Side-chain edits to a minibinder against a Streptomyces protein

The target was a porphobilinogen deaminase C-terminal domain-containing protein from Streptomyces.

Target sequence: MGDTAVDAHVRAERALLAELHGGCSVPVGAYAQTRPDGSLSLFAQVTSLDGAWRIEGTLSGPMGEPEKLGAALAAELIDQGARSILDAIRGESAVSR

Starting minibinder sequence: SKVMELMIKYALKAAKGPPSKAYDYMAEFRDEVLKEFGPSEEEIREYFHEFQRYYIKFRKLLN

The predicted pose of the binder on its target:
């Protein structure tokens, strides 16, 4: 385990997922990278069922604080409506038709 | 296309498995595509969009 950057990537992505789902897992598009300056960059994307709504964002932060980065990006996506999209995915597949 | 075939494979695996593992399959898809095809950031973002759509479709079919 000499790959600290990979560990930080996974931790950031998992923290994002935990904050977005609140206990329900839909495969959110997420991609953490190490920038040339050594900082951590995290991208995430949530897409509605019909593809008409796409909420995405990118944040960067210290390599030593990956969980904070993931939670912060999740909060930004939630403010844009990501929780409503994720809730609709669960509700639409379970309710009608 | 070769990426779409891979996407469908992993999205189906994700939909057949427990929800707690669904992201892991998306991450495997992402990593394999990055390795084999070297997509641009814009392309990988489109692939995330399509992966989620296939996942939702397959969850409905398997429900």
């Amino acid at each position: 385990m000499g790959d600290t950057a990979v560990d930080a990537h996974v931790r950031a992505e998992r923290a994002l997922l935990a904050e977005l789902h609140g206990g329900c897992s839909v495969p959110v598009g997420a991609y953490a990278q190490t920038r040339p300056d050594g900082s951590l960059s995290l991208f995430a994307q949530v897409t509605s069922l019909d593809g008409a709504w796409r909420i995405e964002g990118t944040l960067s932060g210290p390599m030593g604080e990956p969980e904070k980065l993931g939670a912060a990006l999740a909060a930004e996506l939630i403010d844009q409506g990501a929780r409503s999209i994720l809730d609709a995915i669960r509700g639409e597949s379970a309710v009608s038709r | 296309s070769k990426v779409m075939e891979l996407m469908i494979k992993y999205a189906l695996k994700a939909a057949k498995g427990p929800p707690s593992k669904a992201y892991d399959y998306m991450a495997e898809f992402r990593d394999e595509v990055l390795k084999e095809f070297g997509p641009s950031e814009e392309e990988i973002r489109e692939y995330f969009h399509e992966f989620q759509r296939y996942y939702i479709k397959f969850r409905k079919l398997l429900n």

All structures and outcomes reported here were computed with a structural model, and they remain plausible predictions that no measurement has verified.

Round 1. The predicted outcome of R45I was a large loss of binding relative to the starting design, which served as the first reference. Arg45, in the binder's third helix, had rested against target Phe43, while its backbone formed a hydrogen bond with target Gln45. The variant could not be placed reliably on the target. Isoleucine is shorter and branches close to the backbone, so it may have been a poor substitute for the flexible stem of arginine.

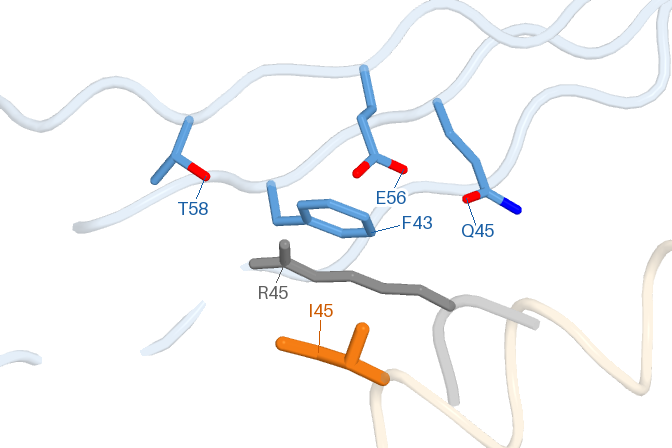
R45I near target Phe43, Gln45, Glu56 and Thr58, with the old side chain in gray, the new one in orange and target residues in blue. Here and below, any dashes link polar atoms that lie close in one sampled model; the discussion ignores those that don't recur across predictions.

Round 2. Here L34P sharply lowered predicted binding, and the reference was unchanged. Leu34, in the binder's second helix, had lain against target Tyr31, and no trustworthy complex emerged without it. Proline lacks the amide hydrogen that a helix uses for hydrogen bonding, so the edit may have disturbed the backbone as well as removing a nonpolar contact.

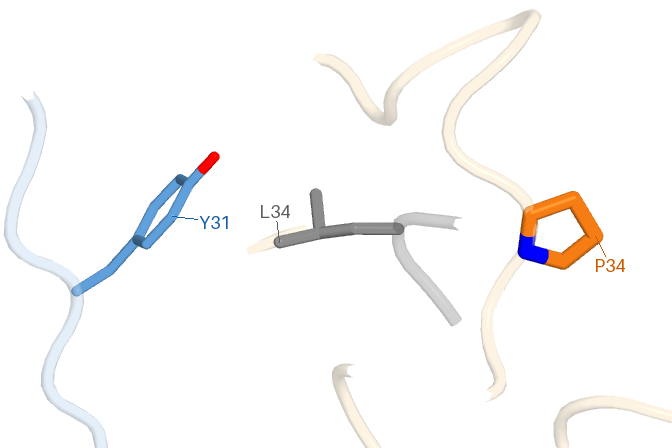
L34P beside target Tyr31, with the variant superimposed on the reference pose.

Round 3. With R45Y, modelled binding weakened greatly, and the edit was discarded. The binding mode became uncertain, leaving no evidence that tyrosine could take over the contact with target Phe43. Since both a branched and an aromatic replacement had fared badly, binder position 45 appeared to depend on the flexibility or positive charge of arginine.

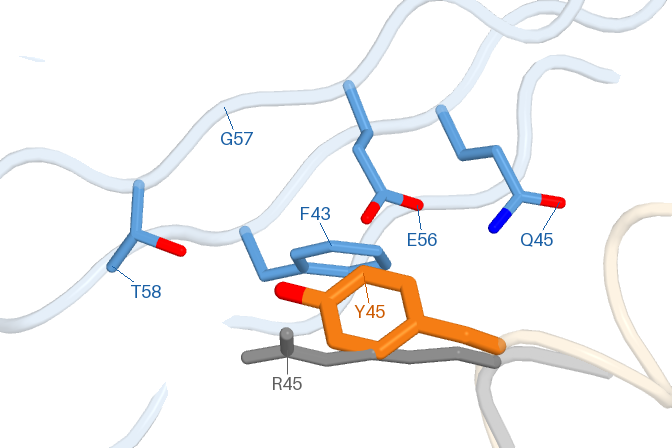
R45Y overlaid on the reference pose, with target Phe43, Gln45, Glu56, Gly57 and Thr58.

Round 4. The computed outcome of F51L was a large loss of binding, so the reference stood. Phe51, in the binder's third helix, had packed against Pro27 in a target loop. Aromatic faces associate favorably with proline rings, and leucine probably could not reproduce that pairing, although the variant's position was too uncertain to show this.

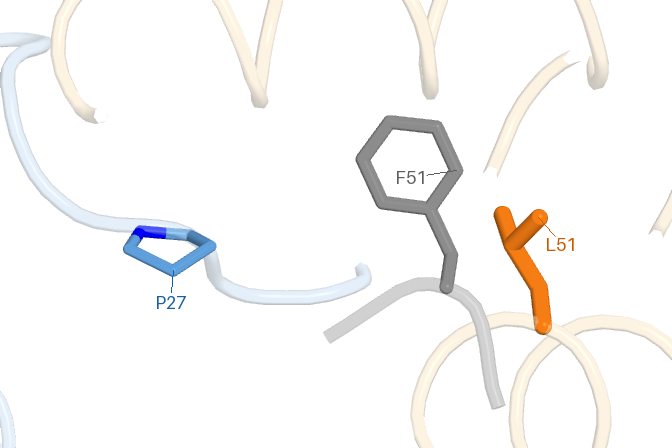
F51L next to target Pro27.

Round 5. Here F48W lowered predicted binding and was not retained. From the third helix, binder Phe48 had covered a patch of target strand formed by Gly29, Ala30, Tyr31 and Phe43. The tryptophan variant had no dependable placement. Small residues such as glycine and alanine leave room for a ring to lie close to a sheet, but the larger indole may have exceeded that room.

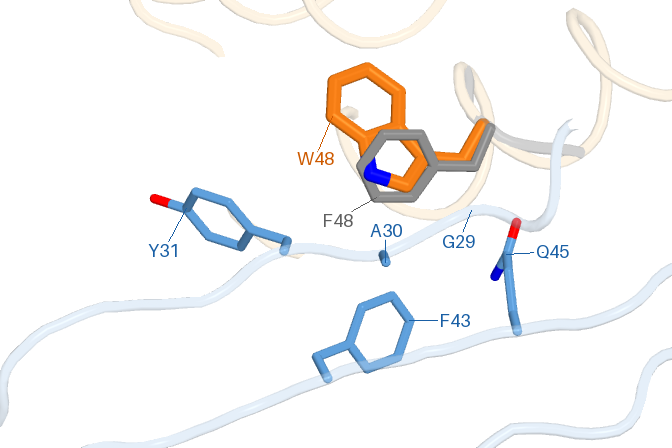
F48W among target Gly29, Ala30, Tyr31, Phe43 and Gln45.

Round 6. With I56P, predicted binding weakened severely, and the edit was set aside. Binder Ile56 had made nonpolar contacts with target Leu49 and Ile89, whereas the variant gave no credible complex. A proline here could have distorted the third helix, which also presented binder Gln52 and Tyr55 to the target.

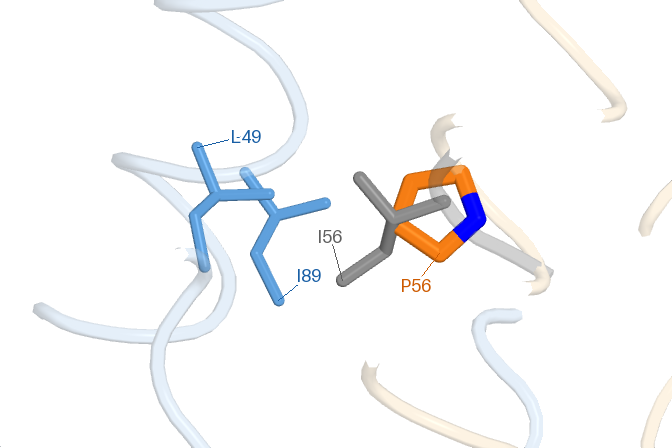
I56P superimposed on the reference pose, with target Leu49 and Ile89.

Round 7. The modelled outcome of L34R was a loss of binding, and leucine stayed. The variant's placement was unreliable, so the fate of the contact with target Tyr31 could not be read. Arginine is well tolerated in helices, which suggested that the nonpolar leucine side chain had value of its own and that proline had imposed an additional backbone penalty.

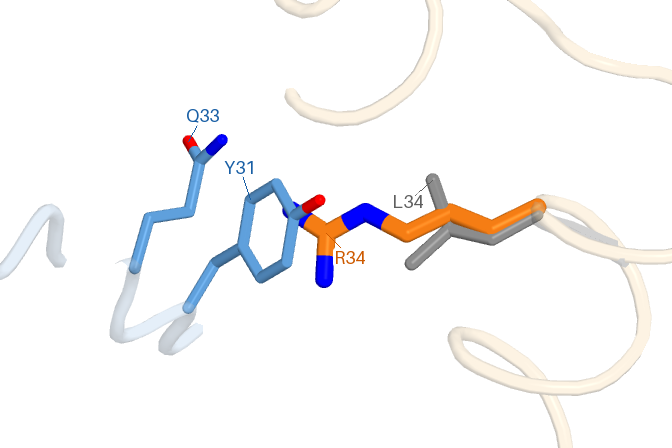
L34R beside target Tyr31, with the variant laid over the reference pose.

Round 8. Here Y23L greatly lowered computed binding, leaving the reference in place. Tyr23, in the binder's second helix, had formed a hydrogen bond with target Glu13 and packed against Glu13, Leu17 and Ala30. No convincing arrangement was found for the variant. A leucine side chain cannot form hydrogen bonds, so the loss of a polar group was one plausible cause.

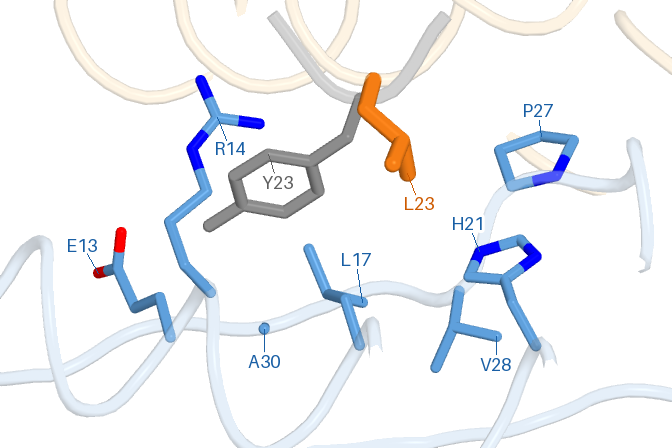
Y23L with target Glu13, Arg14, Leu17, His21, Pro27, Val28 and Ala30.

Round 9. With E41Q, predicted binding held about steady, and the edit was not carried forward. Glu41, in the binder's third helix, had only grazed target Gln33, and glutamine made no persistent contact. Removing the charge from so peripheral a residue apparently mattered little in this design.

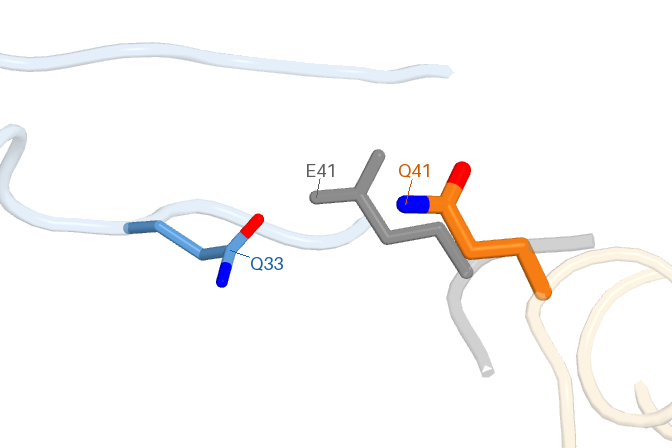
E41Q near target Gln33.

Round 10. The predicted outcome of Q52R was a loss of binding, so the reference was kept. Gln52, in the binder's third helix, had nestled against target Val26 and Thr47 and formed a hydrogen bond with the Thr47 backbone. The variant could not be positioned with confidence. A longer, charged side chain may have been difficult to accommodate so near the target's main chain.

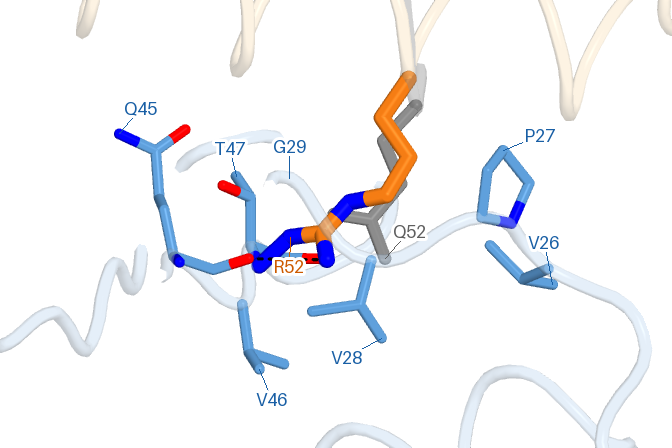
Q52R with target Val26, Pro27, Val28, Gly29, Gln45, Val46 and Thr47.

Round 11. Here R30N lowered modelled binding and was dropped. Arg30, in the binder's second helix, had supplied a salt bridge to target Glu13, a hydrogen bond to the Ala30 backbone and packing against Tyr31. The new contacts were left undetermined, but short, neutral asparagine could form no salt bridge and probably lacked the reach for the rest.

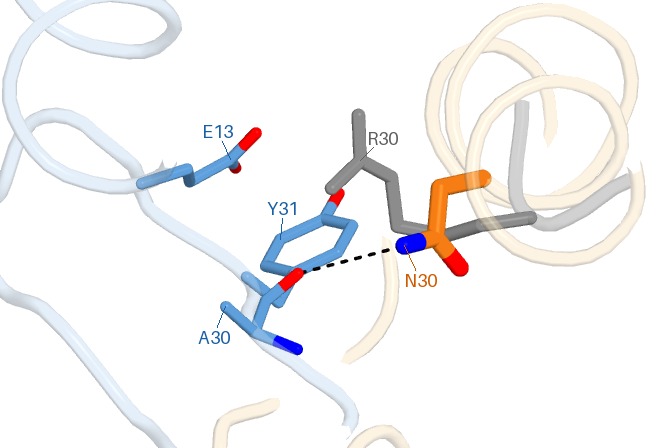
R30N facing target Glu13, Ala30 and Tyr31.

Round 12. With Q52N, predicted binding improved, and the variant became the reference. Asparagine kept the packing on target Thr47, exchanged Val26 for Pro27 and gave up the hydrogen bond to the Thr47 backbone. Nearby, binder His49 gained a hydrogen bond to the backbone of target Gly51, and binder Arg53 came to rest on that glycine. Target Pro27 gained contact with binder Ile56 but lost binder Ala22 and Met26. The shorter side chain may have let the third helix settle more favorably, consistent with the loss seen for the longer arginine.

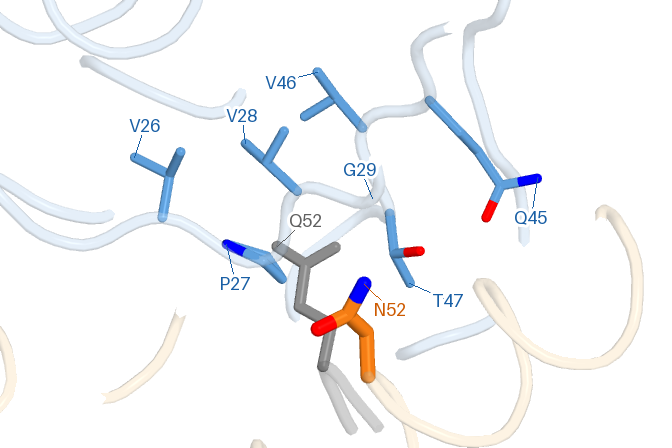
Q52N with target Val26, Pro27, Val28, Gly29, Gln45, Val46 and Thr47.

Round 13. The computed outcome of Y23D+H49W was a gain in binding, and both edits joined Q52N in the reference. Binder Asp23 still touched target Leu17 but no longer Ala30, and it traded tyrosine's hydrogen bond to Glu13 for bonds to His21 and the Val28 backbone, which leucine could not have offered. In the third helix, binder Trp49 preserved histidine's packing on target Thr47, Trp53 and Arg54 and its main-chain bond to Gln45, while losing hydrogen bonds to Thr47 and Gly51. Binder Ala22 and Met26 regained target Pro27, and Met26 also reached target Val28. Conversely, binder Asn52 and Ile56 left target Pro27, and binder Arg53 left target Gly51. New polar anchoring and a broader ring could each have helped, but neither edit was tested alone.

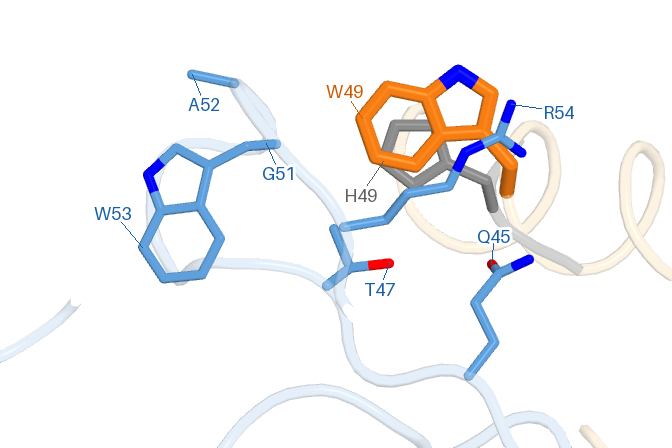
H49W with target Gln45, Thr47, Gly51, Ala52, Trp53 and Arg54.

Round 14. Here D23E+F48M lowered predicted binding, and neither edit was kept. Binder Glu23 retained target Leu17 and the bond to the Val28 backbone and added contact with Pro27, but lost the bond to His21. Binder Met48 touched only target Phe43, giving up Gly29, Ala30 and Tyr31. Binder Met26 and Phe51 also parted from target Val28 and Pro27, respectively. An overlong acid, the missing flat ring, or both could have been responsible.

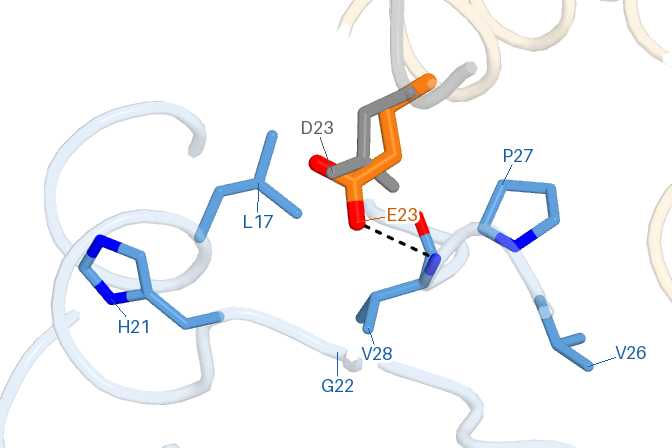
D23E with target Leu17, His21, Gly22, Val26, Pro27 and Val28.

Round 15. With A22M, modelled binding weakened greatly, and alanine was retained. Methionine at this second-helix position still touched target Pro27, but binder Asp23 lost its bond to the target Val28 backbone, and binder Met26 lost target Pro27 and Val28. New contacts from binder Asn52 and Ile56 to target Pro27, and from Ile56 to target Leu49, did not compensate. The added bulk probably wedged the second helix away from the loop.

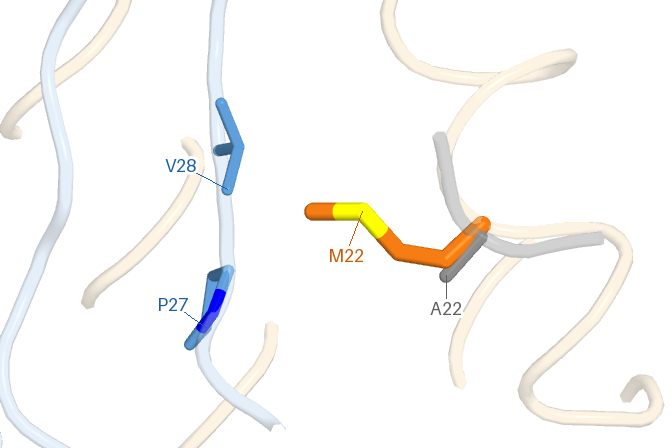
A22M beside target Pro27 and Val28.

Round 16. The predicted outcome of E46A was a large loss of binding, and the reference stood. Glu46, in the binder's third helix, had formed a salt bridge with target Arg54, and the alanine variant had no well-defined binding mode. Because alanine favors helices, the missing charge pair was a likelier cause than damage to the fold.

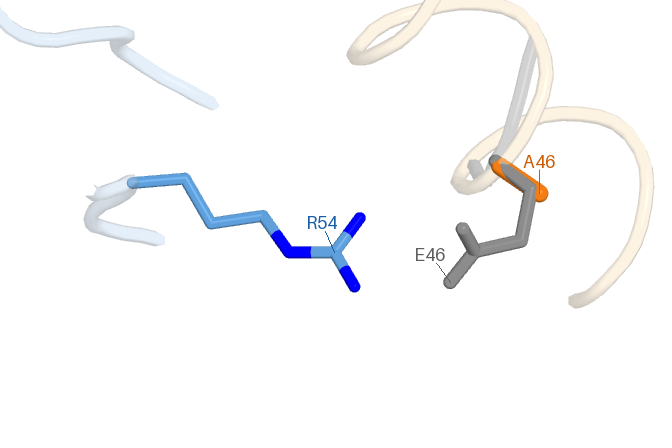
E46A superimposed on the reference pose, with target Arg54.

Round 17. Here R53Q raised predicted binding substantially and was carried into the reference. Arg53, in the binder's third helix, had no lasting contact in the preceding reference, and glutamine only brushed target Thr47 and Gly51. Binder Met26 meanwhile lost its packing on target Val28 and Gly29. These contacts did not explain the gain. Relief of charge repulsion with target Arg54 was conceivable, but speculative.

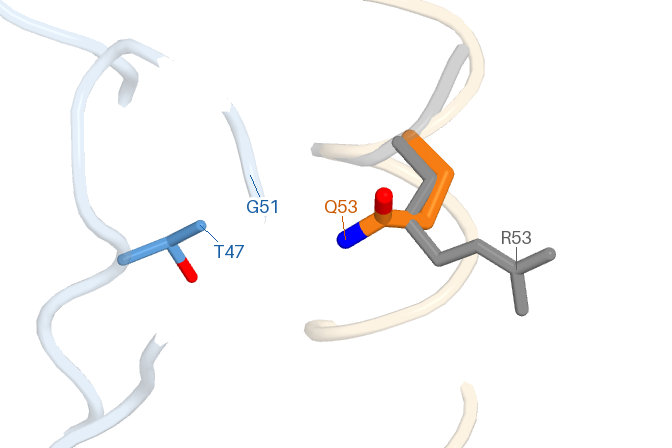
R53Q near target Thr47 and Gly51.

Round 18. With F51M+Q53N, computed binding weakened sharply, and the pair was discarded. Binder Met51 did not maintain phenylalanine's contact with target Pro27, while binder Asn53 still grazed target Gly51 but no longer Thr47. The earlier loss with F51L pointed toward the missing aromatic ring. However, position 53 had already shown a large effect with little contact, so the contributions could not be separated.

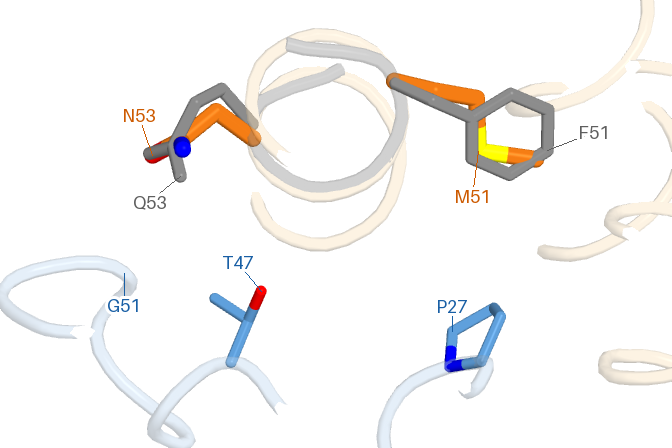
F51M+Q53N with target Pro27, Thr47 and Gly51.

The best design overall was the reference from round 17, which carried Y23D+H49W+Q52N+R53Q. It was predicted to bind far better than the starting design, and its interface was modelled with confidence.

Final minibinder sequence: SKVMELMIKYALKAAKGPPSKADDYMAEFRDEVLKEFGPSEEEIREYFWEFNQYYIKFRKLLN

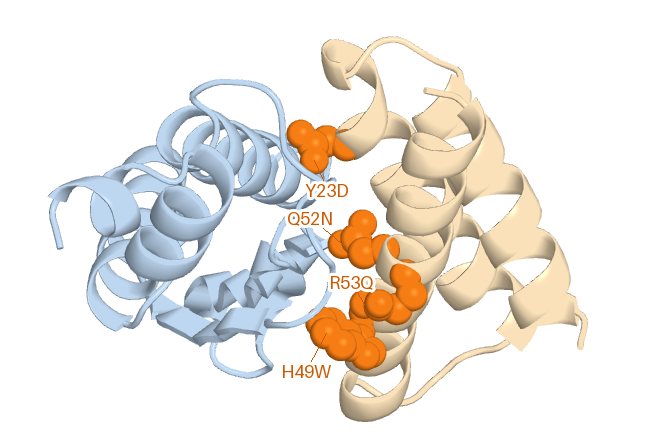
The whole final complex, with the target in pale blue, the binder in pale orange and side chains that differ from the start as orange spheres.

Taken together, the predictions favored a binder that covered the target's strands and adjoining loop with closely fitted rings. Phenylalanine was preferred at binder position 48, over target Gly29, Ala30, Tyr31 and Phe43, and at position 51, against target Pro27. A small alanine suited position 22 beside the same proline, and leucine suited position 34 beside target Tyr31. Binder Met26, Ile44 and Tyr55 added packing but were never edited, and binder Ile56 ended against target Val26 and Asp50.

Around this core, the predictions favored polar side chains of suitable length and charge: binder Arg30 paired with target Glu13, binder Glu46 paired with target Arg54, and binder Arg45 lying on target Phe43. Position 52 favored a short asparagine, which in the final model formed hydrogen bonds with target Thr47 and the Pro27 backbone, and position 53 favored glutamine over arginine. Binder Asp23 and Trp49 were supported only as a pair. Binder Glu41 ultimately engaged target Gln33 and Arg35, although its charge had seemed dispensable in the starting design. The predictions disfavored proline in either contacting helix, added bulk at positions 22, 48 and 52, a purely nonpolar leucine at 23, loss of the ring at 51, and the neutral replacements tried at 30, 45 and 46.